Side-chain replacements in a minibinder against a LuxR-type protein

The target is an HTH luxR-type domain-containing protein from Bacteroidales.

Target sequence: MQQEQKPFFSPLPNNLQINESEYVKAEICITMADAIARTTNNSVYIIDYNRKNFLYVSSNPLFLCGRTTKEVKEKGYGFYFEVVPPEEIHKLMEINEAGFRFYYEQPSEKRLALTIEYDFHICTSQRHKHLIHHKLTPILLSDKGDIWLALCTVSLSPNKDSGEVLVSDNTCTDRYVYSFKGKRWRKQPEIILSEREKEILQLSVKGLSNVEIGESLYIDANTVKFHKKKLFEKLHAENITEAVGIAAYLRLI

Starting binder: NKRLERREKKFNKVVAELEQVTADYHKQMAKAGGLHADILHAYFEQQFDQYRMRFIQVFQELQ

Structure prediction before any mutation:
């Protein structure tokens, strides 16, 4: 049992040593995370890789699975083994290892811009499983560029089943998907929208109908419908609401 | 000193932008219904996410 947890809690060999005086910075990170947590229904927490525990856990209920924040922090990483279905644990350990390998293969100055996200189930009780969407981004590095603190958010997943494991770069549109079969990250193809396609999405956000969009762009409504069909195909969306959401997510609008 | 003042200015700019996006959201949602409200919600959820990430990035620069 102790050996089985070892790769999950120590995925990389490093000499992460953070002086206690540096934890003034950690207190500031807690204040920031708590402010974020108060503006969202999502759960927020901070992983401390130096102390190998949760530095902060928000009171938002989703991640807590019916426990108090104090109970979650007392359990530390052991909490995941309590709430995650046993058949999913090894997958989470693989994701954690693969994510750390990806991060440490990047230049240290890039690591703070990366976010990894993936789905897994948590159990609020033995009979109730929820698919959650978990995002993790480093927020502080050591002087040597090792990951010290990471901020995590937890929301209900919109997916029916566990989705892809994705790393994104917050400074550009690059995205990478992890292949469990190939044990490697694959860069995703870039989606490019024309200026007309962007205009149509932006006007849809303003609530304009196809006719009103056509009037604004000096084209007829059938031409607007044609452009929307092409947009949906490019974005793999089934409707305008999904198309707007995907395009906004990809920073195309 | 001047470096700290520049970083505080950058932070305050992101906060002001988030406040503006929040005000725009509430103003538009007050007028929206049906499909338009769904579209607005999908759009603004991503905008809020992006500004939260910028907020984190600026905060990291203060370190």
């Amino acid at each position: 049992m102790q050996q089985e947890q070892k790769p999950f809690f120590s995925p990389l060999p490093n000499n992460l040593q953070i002086n206690e005086s540096e934890y003034v910075k950690a207190e500031i990170c807690i204040t920031m995370a708590d402010a974020i947590a108060r503006t969202t229904n999502n759960s927020v927490y901070i992983i401390d890789y130096n102390r190998k525990n949760f530095l902060y856990v928000s009171s938002n209920p989703l991640f807590l699975c019916g426990r108090t924040t104090k109970e979650v922090k007392e359990k530390g990483y052991g909490f995941y083994f309590e709430v995650v279905p046993p058949e999913e644990i090894h997958k989470l350990m693989e994701i954690n290892e693969a994510g750390f390998r990806f991060y440490y293969e990047q230049p240290s100055e890039k690591r703070l811009a990366l976010t990894i996200e993936y789905d897994f189930h948590i159990c609020t009780s033995q009979r109730h499983k929820h698919l959650i969407h978990h995002k993790l981004t480093p927020i502080l590095l050591s002087d040597k560029g090792d990951i010290w603190l990471a901020l995590c958010t937890v929301s209900l997943s919109p997916n029916k089943d566990s989705g892809e494991v994705l790393v994104s770069d917050n400074t550009c549109t690059d995205r990478y998907v992890y292949s469990f079969k190939g044990k490697r990250w694959r860069k995703q193809p870039e989606i490019i929208l024309s200026e007309r396609e962007k205009e149509i999405l932006q006007l849809s956000v303003k609530g304009l109908s196809n006719v009103e969009i056509g009037e604004s762009l000096y084209i007829d409504a059938n031409t607007v419908k044609f452009h929307k069909k092409k947009l949906f195909e490019k974005l793999h969306a089934e409707n305008i609401t999904e198309a707007v959401g995907i395009a906004a997510y990809l920073r195309l609008i | 000193n001047k470096r700290l003042e520049r970083r505080e200015k950058k932070f305050n700019k992101v906060v002001a932008e988030l406040e503006q996006v929040t005000a725009d959201y509430h103003k538009q949602m007050a007028k929206a219904g049906g499909l338009h409200a769904d579209i607005l919600h999908a759009y603004f959820e991503q905008q809020f996410d992006q500004y939260r990430m910028r907020f984190i990035q600026v905060f990291q620069e203060l370190q």

All structures and effects on binding here are computed rather than measured, with each outcome reflecting how a predicted interface is rated.

1. The starting binder is the first reference. Its His36 hydrogen-bonds to the target backbone at Val205 and Gly207, and its Tyr43 lies against target Val205, Val244, Ala248 and Ile253. For predicted binding, is H36N/Y43M an upgrade or a downgrade? Prediction: A downgrade. The design cannot be placed reliably on the target. Losing a broad ring from that nonpolar patch may hurt, as may the shorter reach of asparagine.

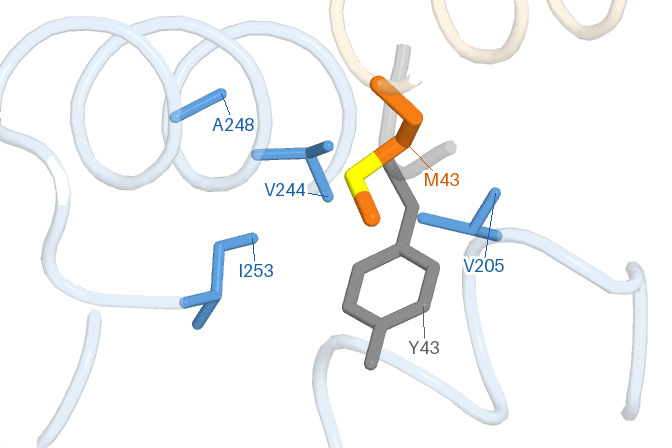
Y43M beside target Val205, Val244, Ala248 and Ile253, with the old side chain gray, the new one orange and target residues blue. These views use one predicted model apiece and draw its polar contacts as dashes; the description keeps to bonds found in a majority of the models.

2. In the binder, Ile39 nestles among target Val205, Ile240, Thr241 and Val244, Ile56 meets target Met32, Ile36 and Ile139, and Gln57 grazes target Asn170. Is modelled binding better after I39K/I56L/Q57M, or not? Prediction: It is worse. No dependable bound arrangement emerges. Lysine is a natural suspect, since burying a charge among mostly nonpolar groups is costly.

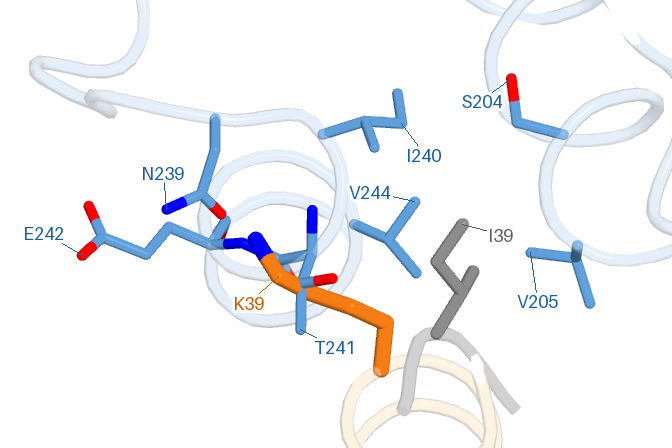
I39K, overlaid on the reference pose, with target Val205, Ile240, Thr241 and Val244.

3. D38L/Y43M again removes the binder's Tyr43 ring, this time along with Asp38, which only brushes target Thr241. What is the expected affinity change? Prediction: A decrease. The new contacts are uncertain. Both designs containing Y43M fall behind, which suggests that the ring matters, although neither tests it alone.

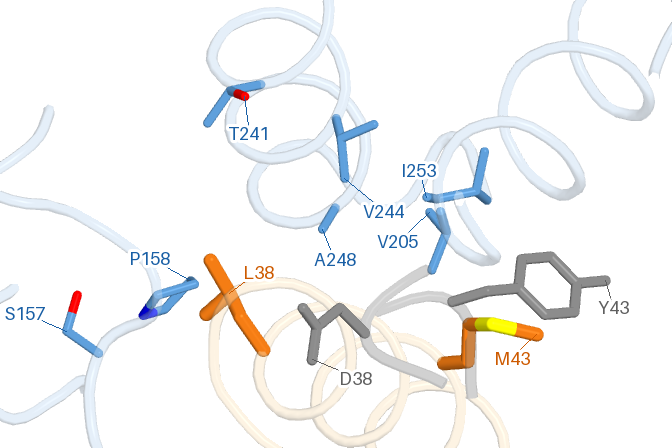
Y43M and D38L with target Val205, Thr241, Val244, Ala248 and Ile253.

4. Y43F/F55N keeps a ring at binder position 43, minus the hydroxyl, and replaces Phe55, which rests on target Met32. Does it give better predicted affinity than the reference has? Prediction: No, poorer affinity. The binder's placement is unresolved. The hydroxyl may matter, or small, polar asparagine may cover the target's methionine poorly.

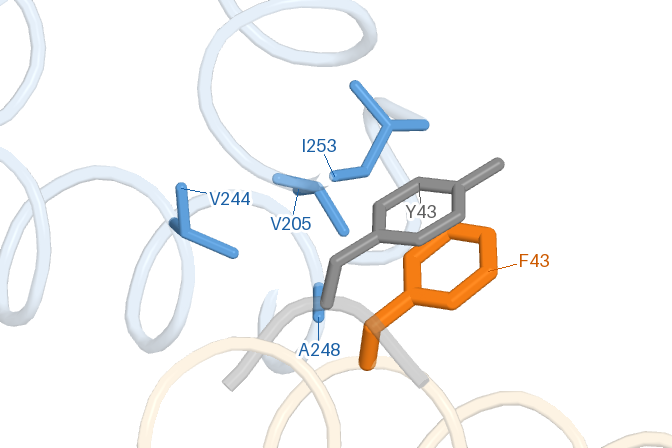
Y43F with target Val205, Val244, Ala248 and Ile253.

5. Binder Arg52 leans on target Ile36, while binder Phe59 covers target Ile28, Cys29 and Met32. Is the R52N/F59N design expected to lose affinity? Prediction: Yes, affinity is lost. There is no trustworthy complex to inspect, but short amides are probably poor substitutes for large side chains on this hydrophobic surface. Asparagine also tends to weaken helices.

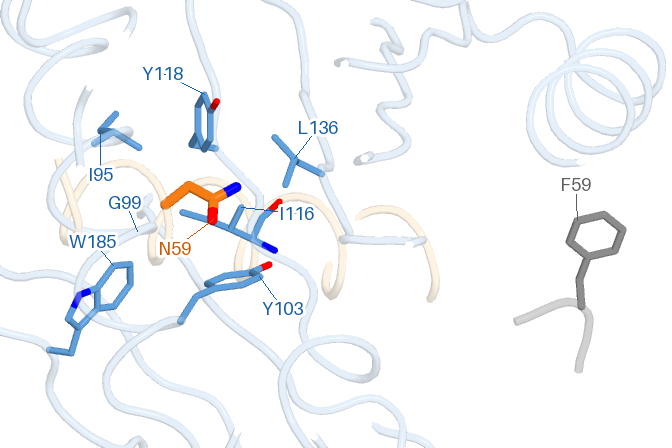
F59N, overlaid on the reference pose, with target Ile95, Tyr103, Ile116, Tyr118, Leu136 and Trp185.

6. In the binder's second helix, Leu40 touches target Val205 and Asp49 forms a salt bridge with target Lys135. For predicted binding, is L40P/D49P an upgrade or a downgrade? Prediction: A downgrade. No clear binding mode remains. Proline lacks the backbone hydrogen that a helix needs, so these replacements probably distort the helix carrying the interface.

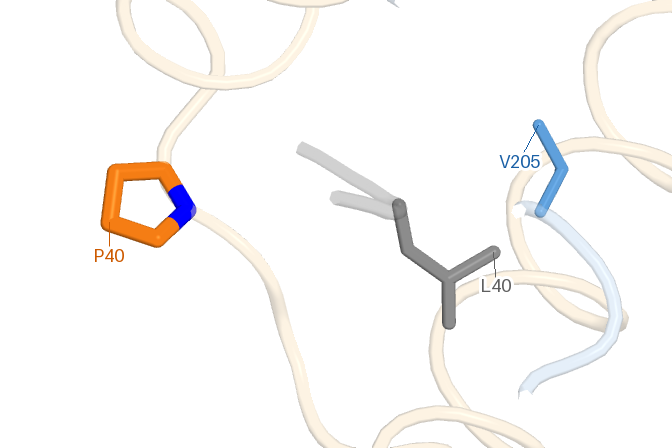
L40P, superimposed on the reference pose, beside target Val205.

7. Binder Gln46 sits against target Ala248 and Tyr249, and binder Met53 against target Thr137. Is modelled binding better after Q46L/M53N, or not? Prediction: No, it is worse. The geometry is too uncertain to explain why. Leucine gives up a polar tip and asparagine gives up reach, and either could contribute.

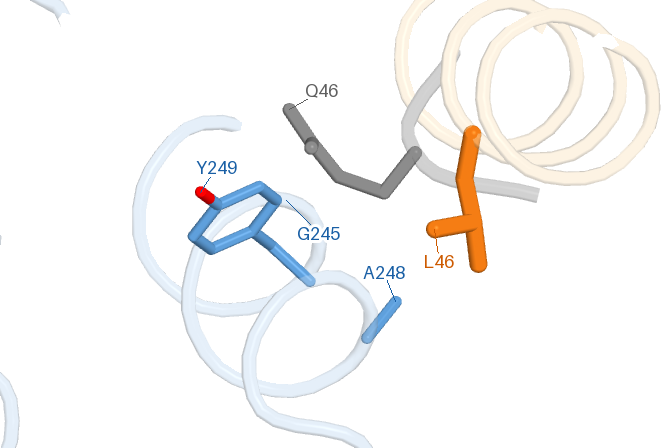
Q46L with target Gly245, Ala248 and Tyr249.

8. H36Y/Q63M replaces binder His36, which hydrogen-bonds to the target backbone, and the terminal Gln63, which touches target Leu140. What is the expected affinity change? Prediction: None to speak of. Tyrosine keeps the bond to target Val205 and still lies against Lys206 and Gly207, but the bond to Gly207 is gone. Methionine reaches target Lys25 as well as Leu140. Gains and losses may cancel, and the starting binder remains the reference.

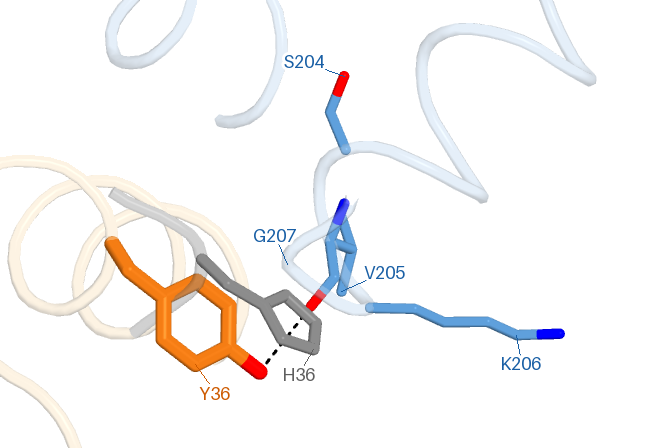
H36Y with target Ser204, Val205, Lys206 and Gly207.

9. I39V/A42G/Q63E shortens binder Ile39 in its niche by target Ile240 and Val244, trims Ala42, which skims target Thr241 and Gly245, and adds a charge where Gln63 meets target Leu140. Does it give better predicted affinity than the reference has? Prediction: No, poorer affinity. Contacts cannot be assigned with confidence. Valine may underfill the niche, and flexible glycine may loosen the helix.

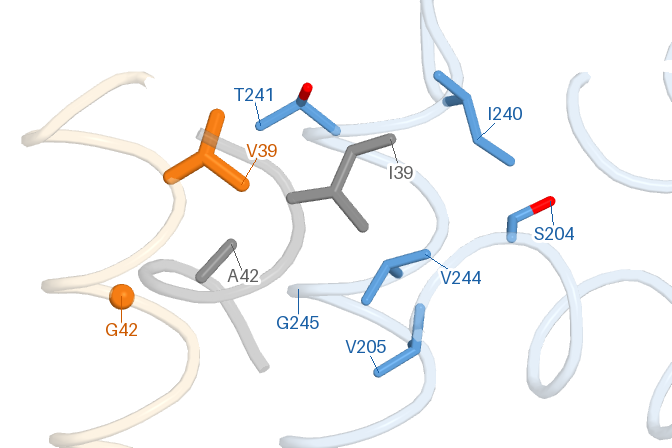
I39V and A42G, laid over the reference pose, with target Val205, Ile240, Thr241, Val244 and Gly245.

10. Binder Ile56 fits against target Met32, Ile36 and Ile139, whereas its neighbor Gln57 hardly reaches target Asn170. Is the I56M/Q57A design expected to lose affinity? Prediction: Yes, affinity is lost. The complex is poorly defined. Leucine and methionine at position 56 both appear in poorer designs, hinting that isoleucine's branched shape matters, though position 57 changes in both as well.

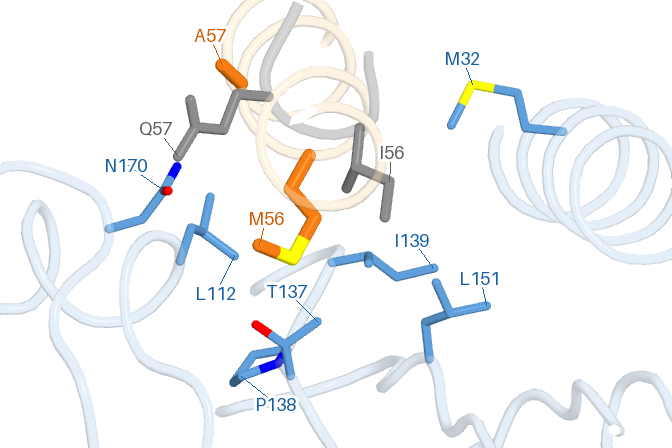
I56M and Q57A with target Met32, Thr137, Ile139, Leu151 and Asn170.

11. Y43I/M53S puts smaller side chains in place of binder Tyr43, on the patch around target Val244, and binder Met53, on target Thr137. For predicted binding, is it an upgrade or a downgrade? Prediction: A downgrade. The binder finds no convincing position. Isoleucine is hydrophobic but may not span what the ring covers, and serine could add to the loss.

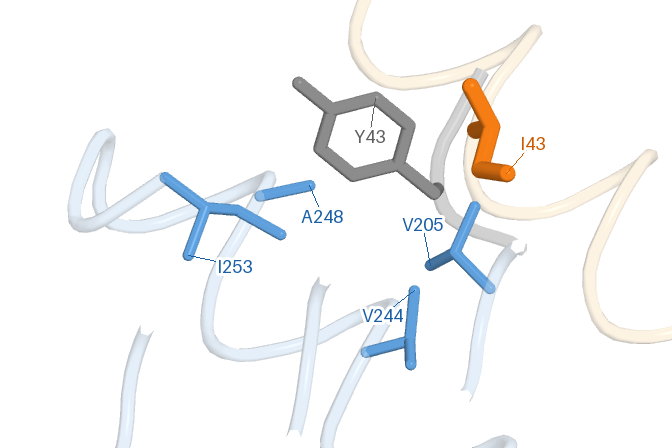
Y43I with target Val205, Val244, Ala248 and Ile253.

12. Y43K/M53L changes the same binder residues, bringing a charge to the target's Val244 patch and a branched side chain toward target Thr137. Is modelled binding better, or not? Prediction: It is worse. The bound structure is again doubtful. Lysine plausibly suits the site poorly, since the tyrosine's nonpolar partners offer nothing to balance its charge.

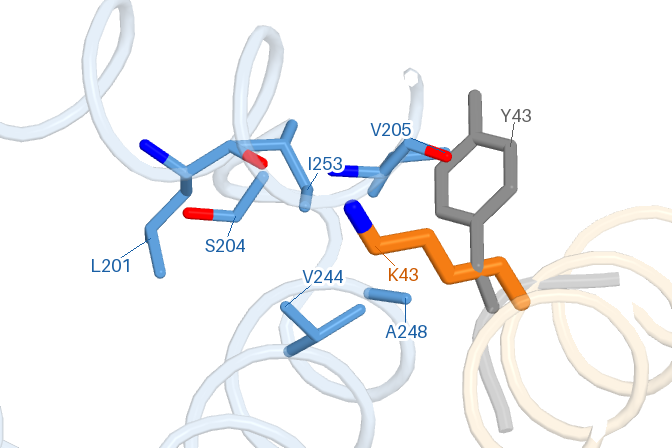
Y43K, overlaid on the reference pose, with target Leu201, Val205, Val244, Ala248 and Ile253.

13. Binder Leu40 rests on target Val205, and binder Gln57 makes only glancing contact with target Asn170. What is the expected affinity change for L40E/Q57I? Prediction: A decrease. No reliable picture of the interface results. Glutamate beside valine likely trades a hydrophobic contact for an unpaired charge, though the isoleucine may share the blame.

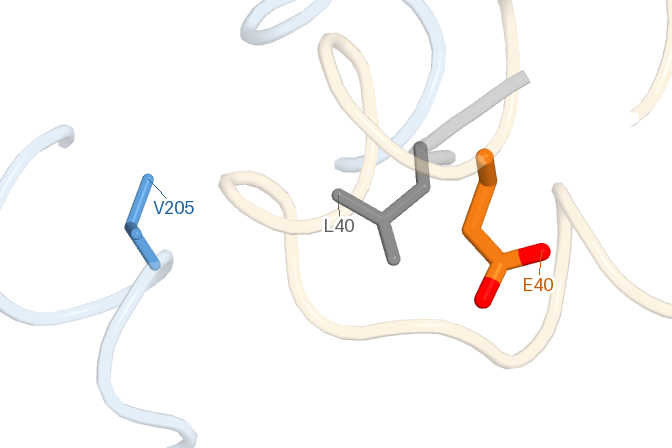
L40E beside target Val205.

14. I39L/M53Q/F59M alters binder Ile39 by target Ile240 and Val244, binder Met53 by target Thr137, and binder Phe59 by target Ile28, Cys29 and Met32. Does it give better predicted affinity than the reference has? Prediction: No, poorer affinity. With the placement uncertain, contacts cannot identify the cause. One possibility is that leucine's different branching fits the position 39 niche badly.

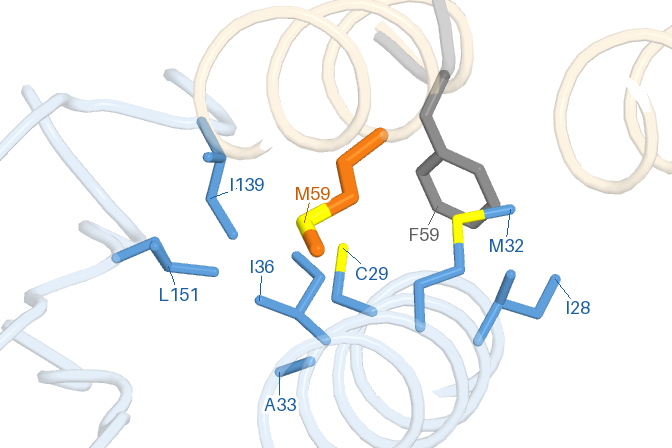
F59M with target Ile28, Cys29, Met32, Ile139 and Leu151.

15. The reference is still the starting binder, whose Phe55 and Phe59 both press on target Met32, with the latter also covering target Ile28 and Cys29. Is the F55M/F59M design expected to lose affinity? Prediction: No, it gains affinity by a large margin and becomes the reference. Binder Met55 meets target Ile36, while binder Met59 keeps target Cys29 and Met32 and extends to Ile139 and Leu151. Flexible side chains may fit between the target's helix and strands better than rigid rings do. F59M also appears in design 14, so it is no guarantee, and the credit belongs to the pair.

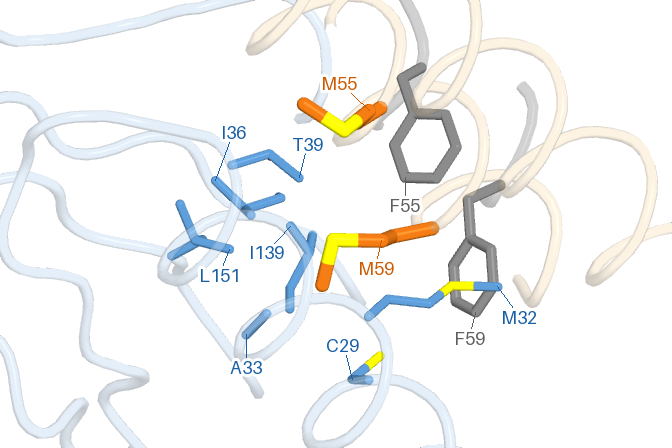
F59M and F55M with target Cys29, Met32, Ile36, Ile139 and Leu151.

16. In the binder's first helix, Arg7 grazes target Met32 and Glu8 has no consistent target partner. On its second helix, Met53 now lies against target Asn170. For predicted binding, is R7I/E8M/M53Q an upgrade or a downgrade? Prediction: An upgrade, and all three replacements pass into the reference. Binder Met8 settles on target Met32, while binder Ile7 and Gln53 make only faint contacts. Elsewhere, binder Phe11 reaches target Ile36, and binder Gln50 touches target Arg251 and hydrogen-bonds to the backbone of target Ala248. Extra hydrophobic coverage from the first helix is a plausible reason, though no replacement is isolated.

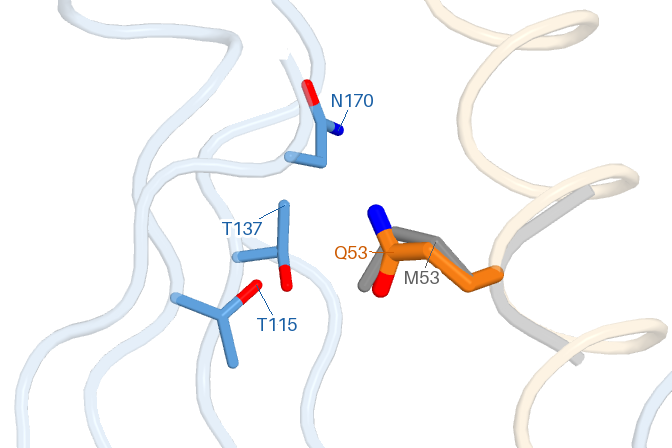
M53Q with target Thr115, Thr137 and Asn170.

17. Binder Phe48 makes no steady contact with the target, and binder Gln53 only skims target Thr115, Thr137 and Asn170. Does F48K/Q53M give better predicted affinity than the reference has? Prediction: Yes, better affinity, and this design becomes the reference. Binder Lys48 lies against target Thr40 and hydrogen-bonds to its backbone, and the restored Met53 rests on target Asn170. Binder Glu19 gains a salt bridge with target Arg38, although binder Phe11 and Arg52 lose contact with target Ile36. The new polar links may outweigh that loss, but the methionine could also contribute.

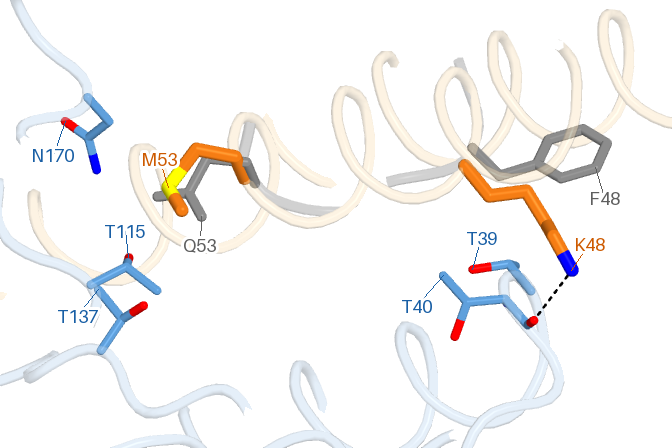
Q53M and F48K with target Thr39, Thr40, Thr115, Thr137 and Asn170.

18. Binder Asp49 pairs with target Lys135. Binder Gln60 hydrogen-bonds to the target backbone at Leu112 and Pro138 and touches target Ile139. Is modelled binding better after D49M/Q60K, or not? Prediction: It is worse, so the reference stands. Binder Met49 scarcely reaches target Lys135, and the salt bridge is gone. Binder Lys60 keeps the bond to target Leu112 but exchanges the one to Pro138 for one to Thr137, while binder Lys48 loses its bond to target Thr40. The lost polar pairings probably cost more than the new contacts return.

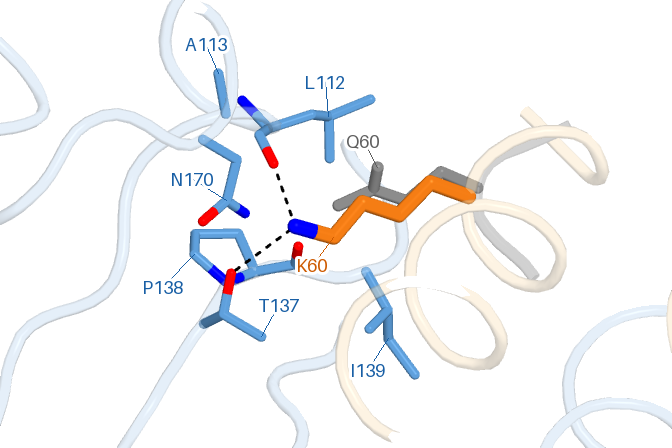
Q60K with target Leu112, Thr137, Pro138 and Ile139.

The best overall is design 17, which differs from the start by R7I/E8M/F48K/F55M/F59M and is predicted to bind far better.

Its sequence: NKRLERIMKKFNKVVAELEQVTADYHKQMAKAGGLHADILHAYFEQQKDQYRMRMIQVMQELQ

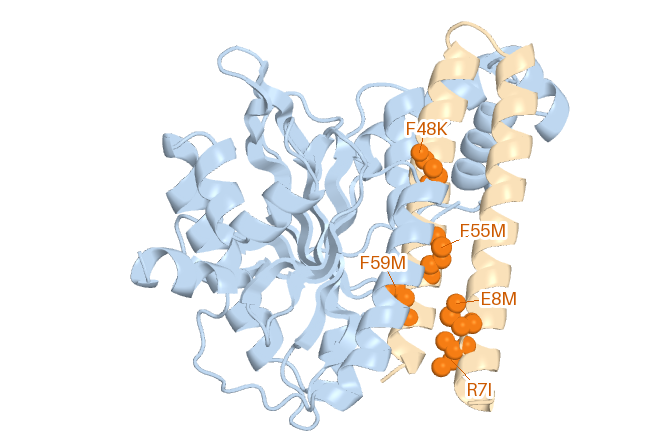
The whole final complex, with the target pale blue, the binder pale orange and side chains that differ from the start as orange spheres.

The predictions favor a binder whose second helix covers two hydrophobic regions of the target. Around target Val205 and Val244, they favor binder Ile39 and Tyr43, a branched side chain and a broad ring, flanked by Leu35 and Leu40. Around target Met32, Ile36, Ile139 and Leu151, they favor flexible methionines at binder positions 55 and 59, together with Ile56. The binder's first helix adds nonpolar cover through Leu4, Met8 and Phe11.

Around these regions, the favored design matches charges, pairing binder Asp49 with target Lys135 and binder Glu19 with target Arg38. It also offers hydrogen bonds to the target backbone from binder His36, Lys48, Gln50 and Gln60. Binder position 36 appears to tolerate tyrosine, and position 53 either methionine or glutamine.

The predictions argue against proline in the second helix, charges at binder positions 39, 40 and 43, and short polar side chains at 55 and 59. Even conservative replacements at 39, 43 and 56 occur only in designs with poorer predicted binding. Because every design changes several residues at once, each preference for a single position remains an inference.